Stepwise mutation of a minibinder against D,D-heptose 1,7-bisphosphate phosphatase

The target was D,D-heptose 1,7-bisphosphate phosphatase from Bacteroidota.

Target sequence: MSADQKLYDTLFLDRDGVINKKIDYGYVLKIDDIEILKGVPDFLLKIKSSFRRIVIVTNQRCVGRKLISISTLEVINTKINSLTGNYIDRFYVCPHLSEENCNCRKPKIGLFLQALRDYPIDFENSWMVGDSETDLIPAKQLGIKSVFISKSSSVYADITVPSIVNLLTVFDKQS

Starting minibinder sequence: MSEKEKIEKIRKFLKRIAIIIAYFRQEMKKMEGSDPKSREKLRKKQAEKLIRMIRNFLRKLLQ

All structures and binding effects described here were computed, not measured.

1. The starting design, the first reference, received the mutations Arg16 to Tyr, Phe24 to Met, Gln26 to Leu and Glu27 to Lys. Arg16 had formed a salt bridge with target Glu124 and a hydrogen bond to the backbone of target Leu142. Phe24 had rested on target Leu113, and the others had grazed target Asn103. Predicted affinity stood far below that of the reference. No reliable bound structure emerged to explain the loss.

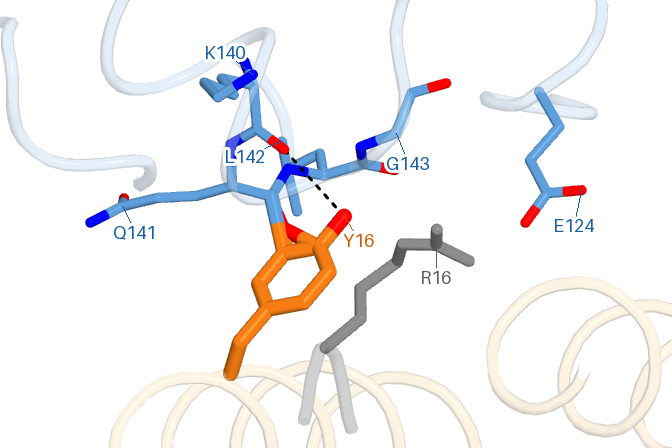
Arg16 to Tyr near target Glu124 and Leu142, with the old side chain gray, the new one orange and target residues blue. Each close-up shows one of several predicted models, with close polar atoms joined by dashes; a bond that most other predictions lack is treated as absent in the text.

2. The next step mutated Met53 to Leu in the binder's second helix, where methionine had lain against target Leu116 and Phe123. With this mutation, the binder was predicted to bind more tightly, and it became the reference. Leucine kept the same partners, so its less flexible side chain may have filled this hydrophobic patch at a lower entropic cost.

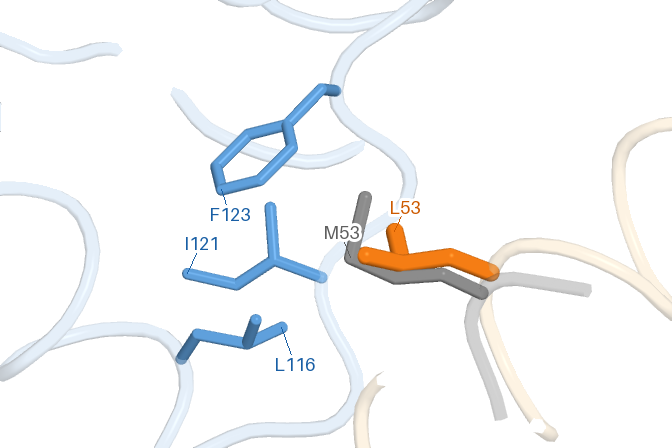
Met53 to Leu beside target Leu116, Ile121 and Phe123.

3. Arg16 to Phe, Ile20 to Val, Lys30 to Leu and Leu53 to Phe came together. Arg16 and Ile20 had shared target Leu142, Lys30 had hydrogen-bonded to the backbone of target Asn101, and Leu53 had covered the hydrophobic patch. With these in place, the binder was predicted to underperform the reference by far. It could not be placed reliably, and no single mutation could be blamed.

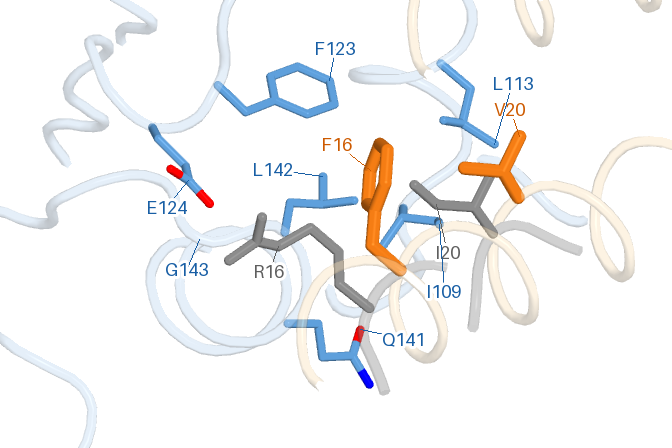
Arg16 to Phe and Ile20 to Val near target Leu113, Glu124 and Leu142.

4. This step combined Arg16 to His, Glu27 to Arg, Leu53 to Met and Phe57 to Met. Arg16 had paired with target Glu124, Glu27 had grazed target Asn103 and Leu53 had met target Leu116 and Phe123, while Phe57 had lacked a steady partner. The variant's modelled binding fell short of the reference. The binder shifted, bringing Met57 onto target Leu116 and Lys30 near target Lys108, and His16 made no salt bridge. Poorer electrostatics and the reversal of step 2 may both have contributed.

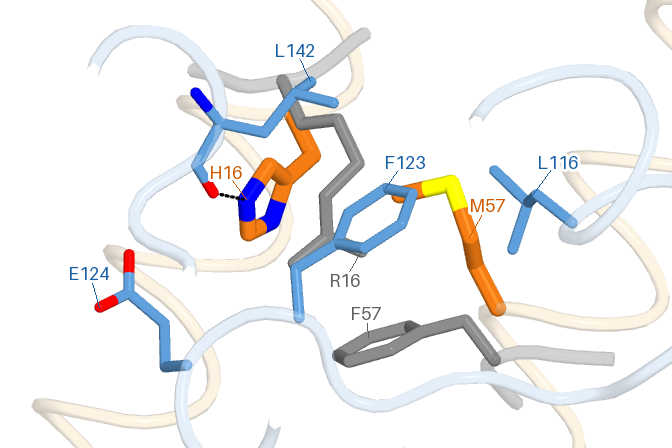
Arg16 to His and Phe57 to Met near target Leu116, Phe123, Glu124 and Leu142, with the old binder laid onto the new pose.

5. The mutations were Tyr23 to Asp, Lys30 to Arg, Arg52 to Lys and Leu53 to Glu. Tyr23 had lain across target Asn103, Ile109, Gly110 and Leu113, while the others had met target Asn101, Pro120 and the hydrophobic patch, respectively. The computed effect was to weaken binding greatly, leaving no dependable complex. Placing carboxylates against nonpolar surfaces was a plausible cause, since charges are costly to strip of water.

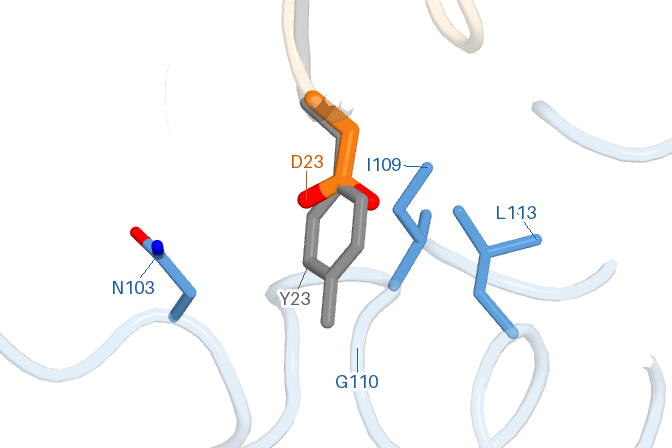
Tyr23 to Asp near target Asn103, Ile109 and Leu113, with the variant laid onto the earlier pose.

6. Ile20 to Val, Lys30 to Arg, Leu53 to Arg and Lys60 to Met followed. The first three positions had touched target Leu142, Asn101 and the hydrophobic patch, and Lys60 had formed salt bridges with target Asp122 and Glu124. The predicted interaction lost much of its strength against the reference, and its geometry was uncertain. A charge on the patch and the removal of the salt bridges were both possible causes.

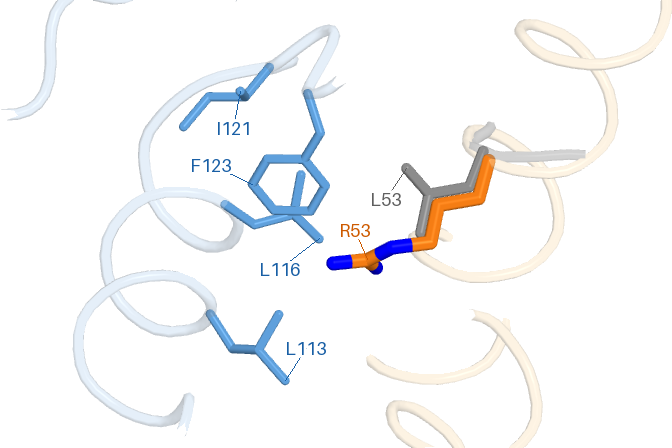
Leu53 to Arg near target Leu116 and Phe123, with the variant laid onto the earlier pose.

7. The binder's first helix received Ile19 to Phe, Ile20 to Val and Lys30 to Arg, at positions that had contacted target Gln141, Leu142 and Asn101, respectively. Expected affinity stood far below that of the reference. Although each mutation preserved charge or hydrophobicity, no convincing complex formed, which hinted that side-chain shape mattered along this helix.

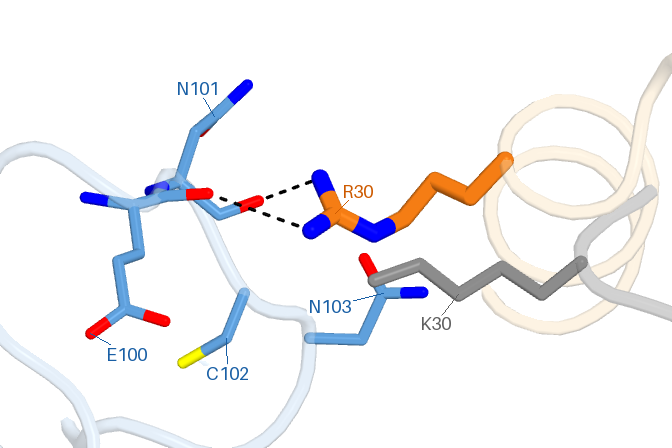
Lys30 to Arg beside target Asn101 and Asn103.

8. This step introduced Arg16 to Thr, Phe24 to Trp, Glu27 to Lys and Lys60 to Arg. Arg16 and Lys60 had engaged the target's acidic loop at Asp122 and Glu124, while Phe24 and Glu27 had brushed target Leu113 and Asn103. So mutated, the binder was predicted to bind far more loosely. Without a trustworthy structure, the cause remained open.

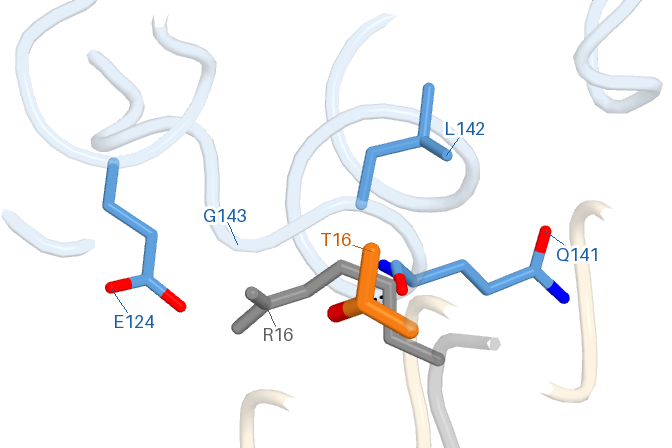
Arg16 to Thr near target Glu124 and Leu142.

9. Lys12 to Asp, Arg52 to Asn and Asn56 to Met were tried together. Of the old residues, only Arg52 had held a steady contact in the reference, with target Pro120. With these in place, the binder was predicted to outperform the reference by a wide margin, and all three were carried forward. Met56 settled against target Ile121 and Asp122, whereas Asp12 and Asn52 had no steady partners. The added nonpolar packing was a likely contributor, although it was not tested alone.

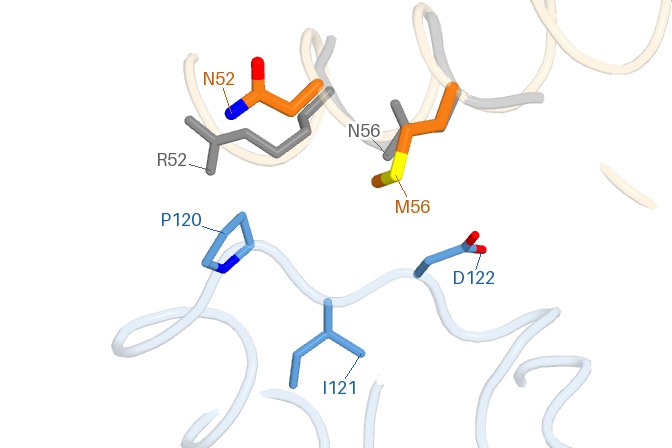
Asn56 to Met and Arg52 to Asn beside target Pro120, Ile121 and Asp122.

10. Arg16 to Tyr was paired with Leu42 to Phe. Arg16 had bridged to target Glu124 and leaned on target Leu142 and Gly143, while Leu42 had scarcely reached target Arg117. The variant's computed binding greatly underperformed the reference. Either aromatic ring might have fitted poorly, but no reliable structure was available to distinguish them.

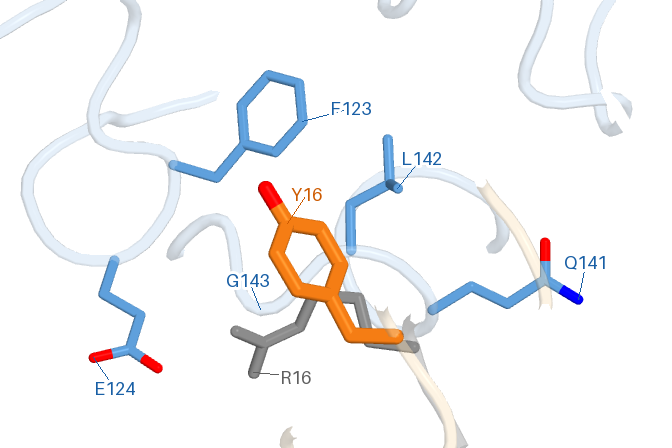
Arg16 to Tyr near target Glu124, Leu142 and Gly143.

11. The mutations were Arg16 to Asn, Leu42 to Ile, Lys45 to Glu and Glu48 to Arg. Arg16 had paired with target Glu124 and Leu42 had grazed target Arg117, while the other two had made no lasting contact. The predicted effect was to weaken binding severely. The binder found no well-defined position, so contacts could not explain the result.

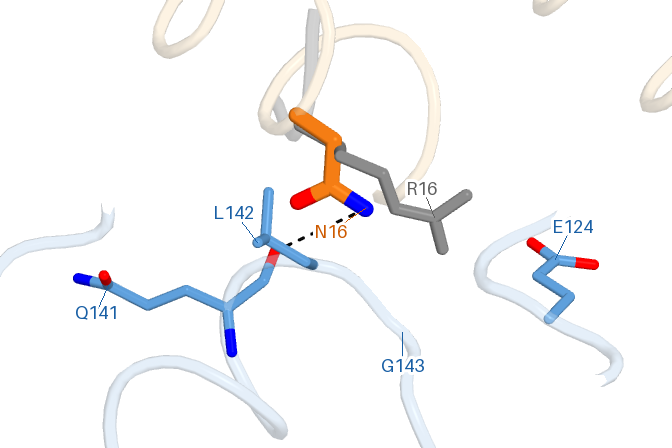
Arg16 to Asn near target Glu124 and Leu142.

12. This step made two side chains smaller, through Ile20 to Val and Tyr23 to Ser. Ile20 had touched target Leu113 and Leu142, and Tyr23 had covered target Asn103, Ile109, Gly110 and Leu113. The modelled interaction lost a great deal of strength against the reference. Val20 retained only target Leu113 and Ser23 only target Ile109, suggesting that the shorter side chains left this surface underfilled.

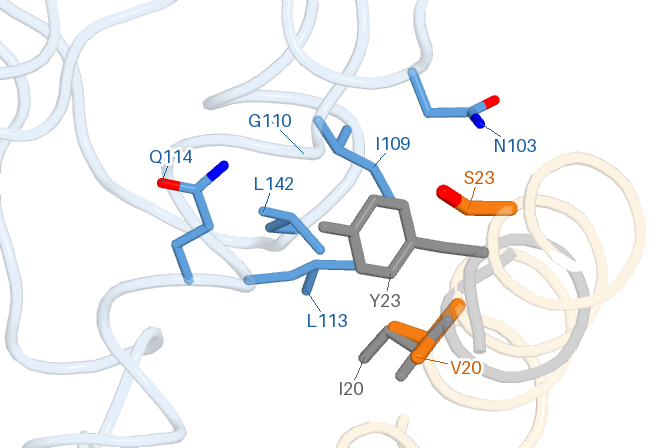
Tyr23 to Ser and Ile20 to Val near target Ile109, Leu113 and Leu142.

13. Tyr23 to His was combined with Lys49 to Val. Tyr23 had covered the surface around target Ile109, and Lys49 had lain along target Leu116 and Arg117, hydrogen-bonding to the former's backbone. Predicted affinity stood above that of the reference, and both mutations were kept. His23 still met target Asn103, Ile109 and Leu113, and Val49 retained its neighbours without the hydrogen bond. A ring probably preserved most of the packing, while valine may have relieved repulsion from target Arg117; their effects were not separated.

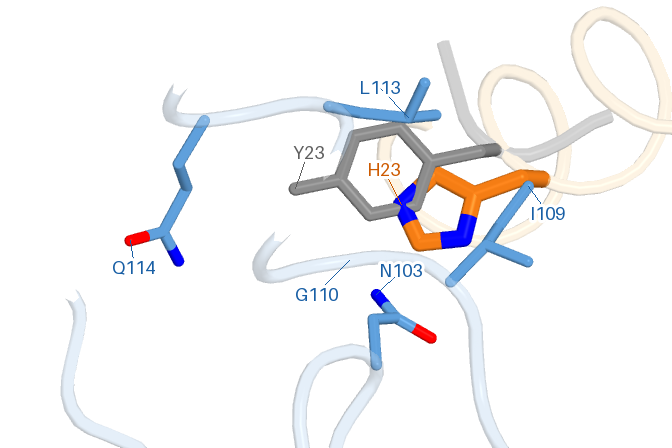
Tyr23 to His beside target Asn103, Ile109 and Leu113.

14. Glu27 to Lys and Lys30 to Gln came next. Glu27 had by now formed a salt bridge with target Arg117, and Lys30 had contacted target Asn101 and Asn103. The variant's expected binding underperformed the reference. Gln30 kept the hydrogen bond to the backbone of target Asn101, while Lys27 rested on target Asn103. Loss of the salt bridge at position 27 may have contributed, as may the reduced packing by binder Ile20 and Phe24.

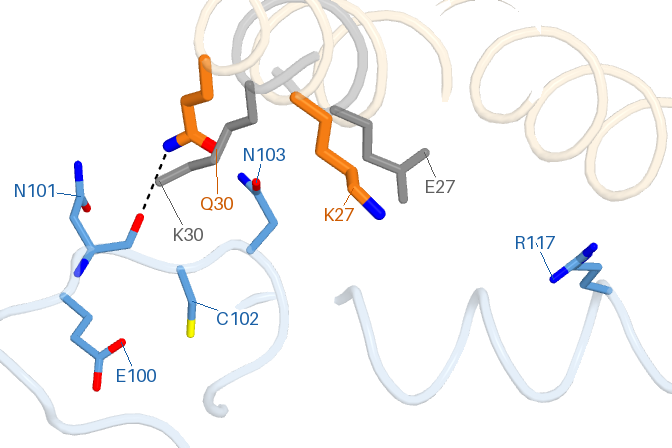
Lys30 to Gln and Glu27 to Lys near target Asn101, Asn103 and Arg117.

15. This step comprised His23 to Tyr, Gln26 to Asn, Leu42 to Met and Lys60 to Glu. His23 had sat on target Asn103, Ile109 and Leu113, Gln26 and Leu42 had made marginal contacts, and Lys60 had paired with target Asp122 and Glu124. The computed effect was to weaken binding sharply, with no credible bound arrangement. Repulsion between Glu60 and the target's acidic loop was a reasonable, unproven explanation.

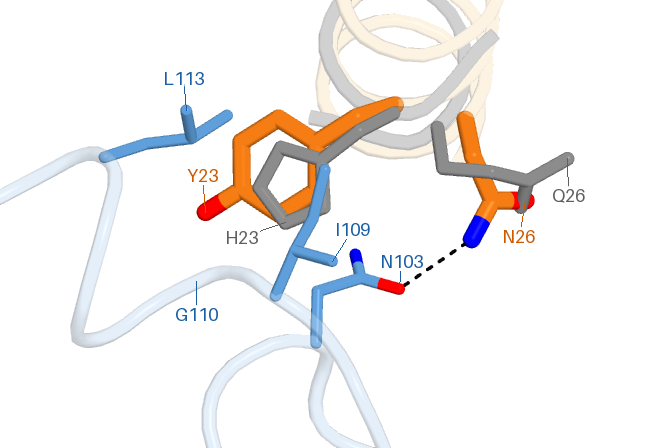
His23 to Tyr and Gln26 to Asn near target Asn103, Ile109 and Leu113.

16. The first helix received Arg16 to Tyr, Phe24 to Tyr, Glu27 to Leu and Lys30 to Tyr. Partners of the old residues had included target Glu124, Leu113, Arg117 and Asn101, respectively. The predicted interaction lost much of its strength against the reference, and no reliable placement emerged. Exchanging several charged contacts for bulky neutral groups may have removed too much polar complementarity.

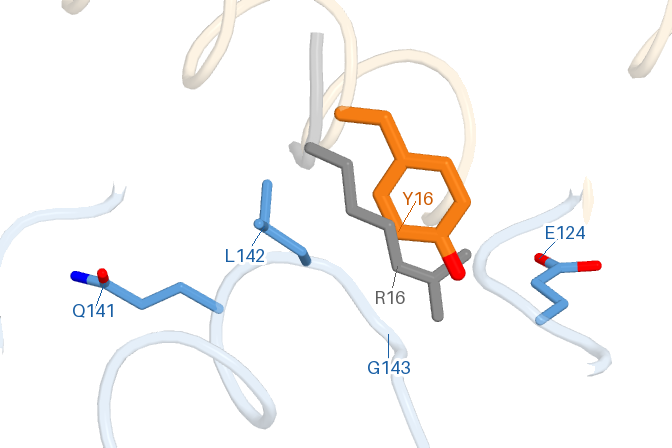
Arg16 to Tyr near target Glu124 and Leu142, with the variant laid onto the earlier pose.

17. Glu27 to Gln, Lys30 to Ile and Lys60 to Tyr were made together. Glu27 had paired with target Arg117, Lys30 with the backbone of target Asn101, and Lys60 with the target's acidic loop. Computed affinity stood far below that of the reference. The complex was poorly defined, perhaps because charged anchors had been removed from both helices at once.

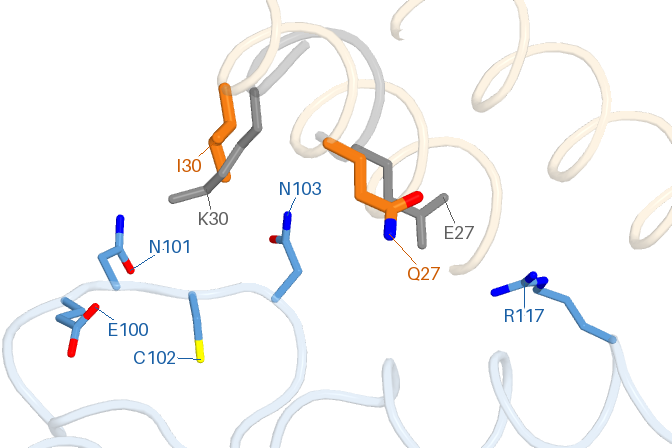
Lys30 to Ile and Glu27 to Gln near target Asn101, Asn103 and Arg117.

18. The mutations were Arg16 to Asn, Ile21 to His, Arg55 to Lys and Arg59 to Tyr. Only Arg16 had made steady contacts, with target Glu124 and Leu142. So mutated, the binder was predicted to bind more tightly, and it became the reference. Asn16 hydrogen-bonded to target Glu124 and the backbone of target Leu142, Lys55 grazed target Pro120, and His21 and Tyr59 had no steady partners. The amide's hydrogen bonds may have compensated for the salt bridge. However, Asn16 had also featured in the large loss of step 11, so the accompanying residues evidently mattered.

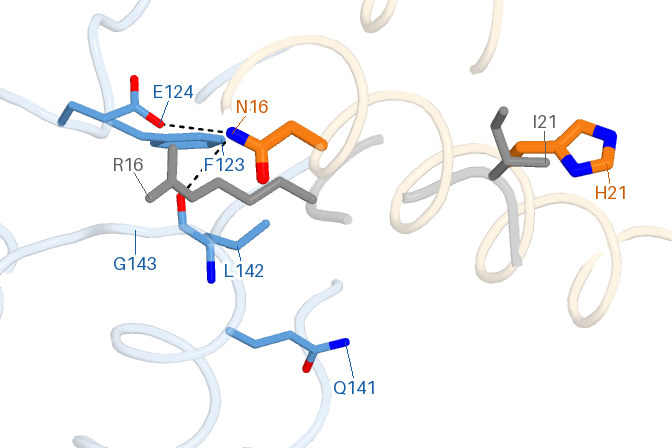
Arg16 to Asn and Ile21 to His, shown with target Glu124 and Leu142.

19. This step mutated Ile20 to Phe, where isoleucine had rested on target Leu113. With phenylalanine in place, the binder was predicted to underperform the reference. The ring reached target Leu113, Leu116 and Phe123, but binder Asn16 and Glu27 lost their hydrogen bonds to target Leu142 and Asn103. The extra bulk probably disturbed the neighbouring polar contacts by more than its packing repaid.

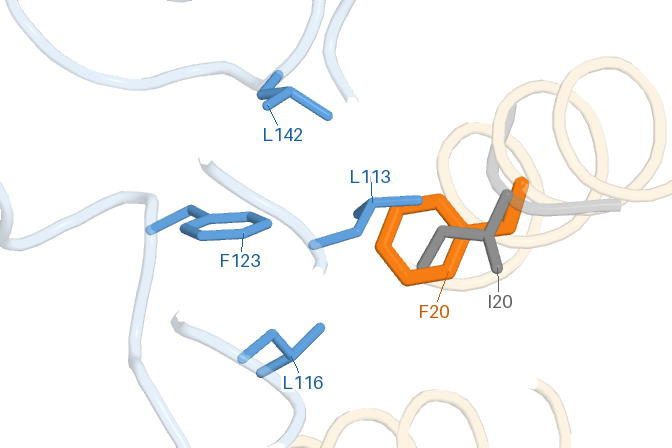
Ile20 to Phe among target Leu113, Leu116, Phe123 and Leu142.

The best design overall was that of step 18, with predicted binding far stronger than at the start. It carried Met53 to Leu from step 2; Lys12 to Asp, Arg52 to Asn and Asn56 to Met from step 9; Tyr23 to His and Lys49 to Val from step 13; and Arg16 to Asn, Ile21 to His, Arg55 to Lys and Arg59 to Tyr from step 18.

Final sequence: MSEKEKIEKIRDFLKNIAIIHAHFRQEMKKMEGSDPKSREKLRKKQAEVLINLIKMFLYKLLQ

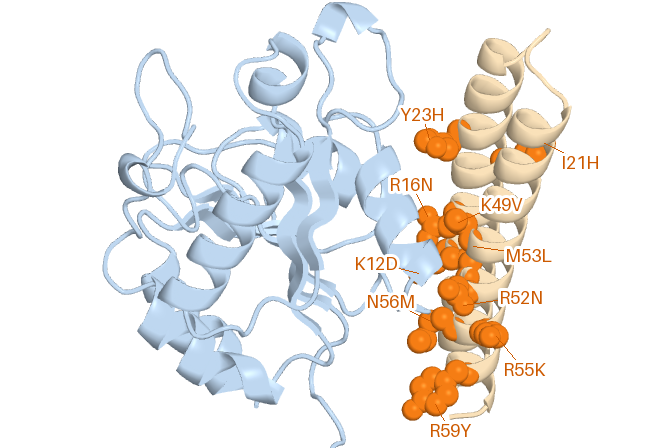
The final complex, with the target pale blue, the binder pale orange and side chains that differ from the start as orange spheres.

The predictions favored a binder with closely fitted, uncharged side chains at the centre of the interface. On its first helix, these were Ile19 against target Gln141, Ile20 against target Leu113, and a ring at position 23 over target Asn103, Ile109 and Leu113. On its second, Val49 and Leu53 covered target Leu116, and Met56 lay along target Pro120 to Asp122. Only the preferences for leucine over methionine at position 53 and isoleucine over phenylalanine at position 20 were tested in isolation.

Around this centre, the predictions favored polar partners. Binder Asn16 engaged target Glu124 and the Leu142 backbone, Glu27 and Lys30 met target Asn103 and Asn101, and Asn52 bonded to the backbone of target Leu116 and Arg117. Salt bridges joined binder Glu48 to target Arg117 and binder Lys60 to target Asp122 and Glu124. The disfavored variants included those with an aromatic residue at binder position 16, a smaller or larger residue at 20, no ring at 23, a charge at 53, or a replacement for Glu27, Lys30 or Lys60, although most of this evidence came from combined mutations.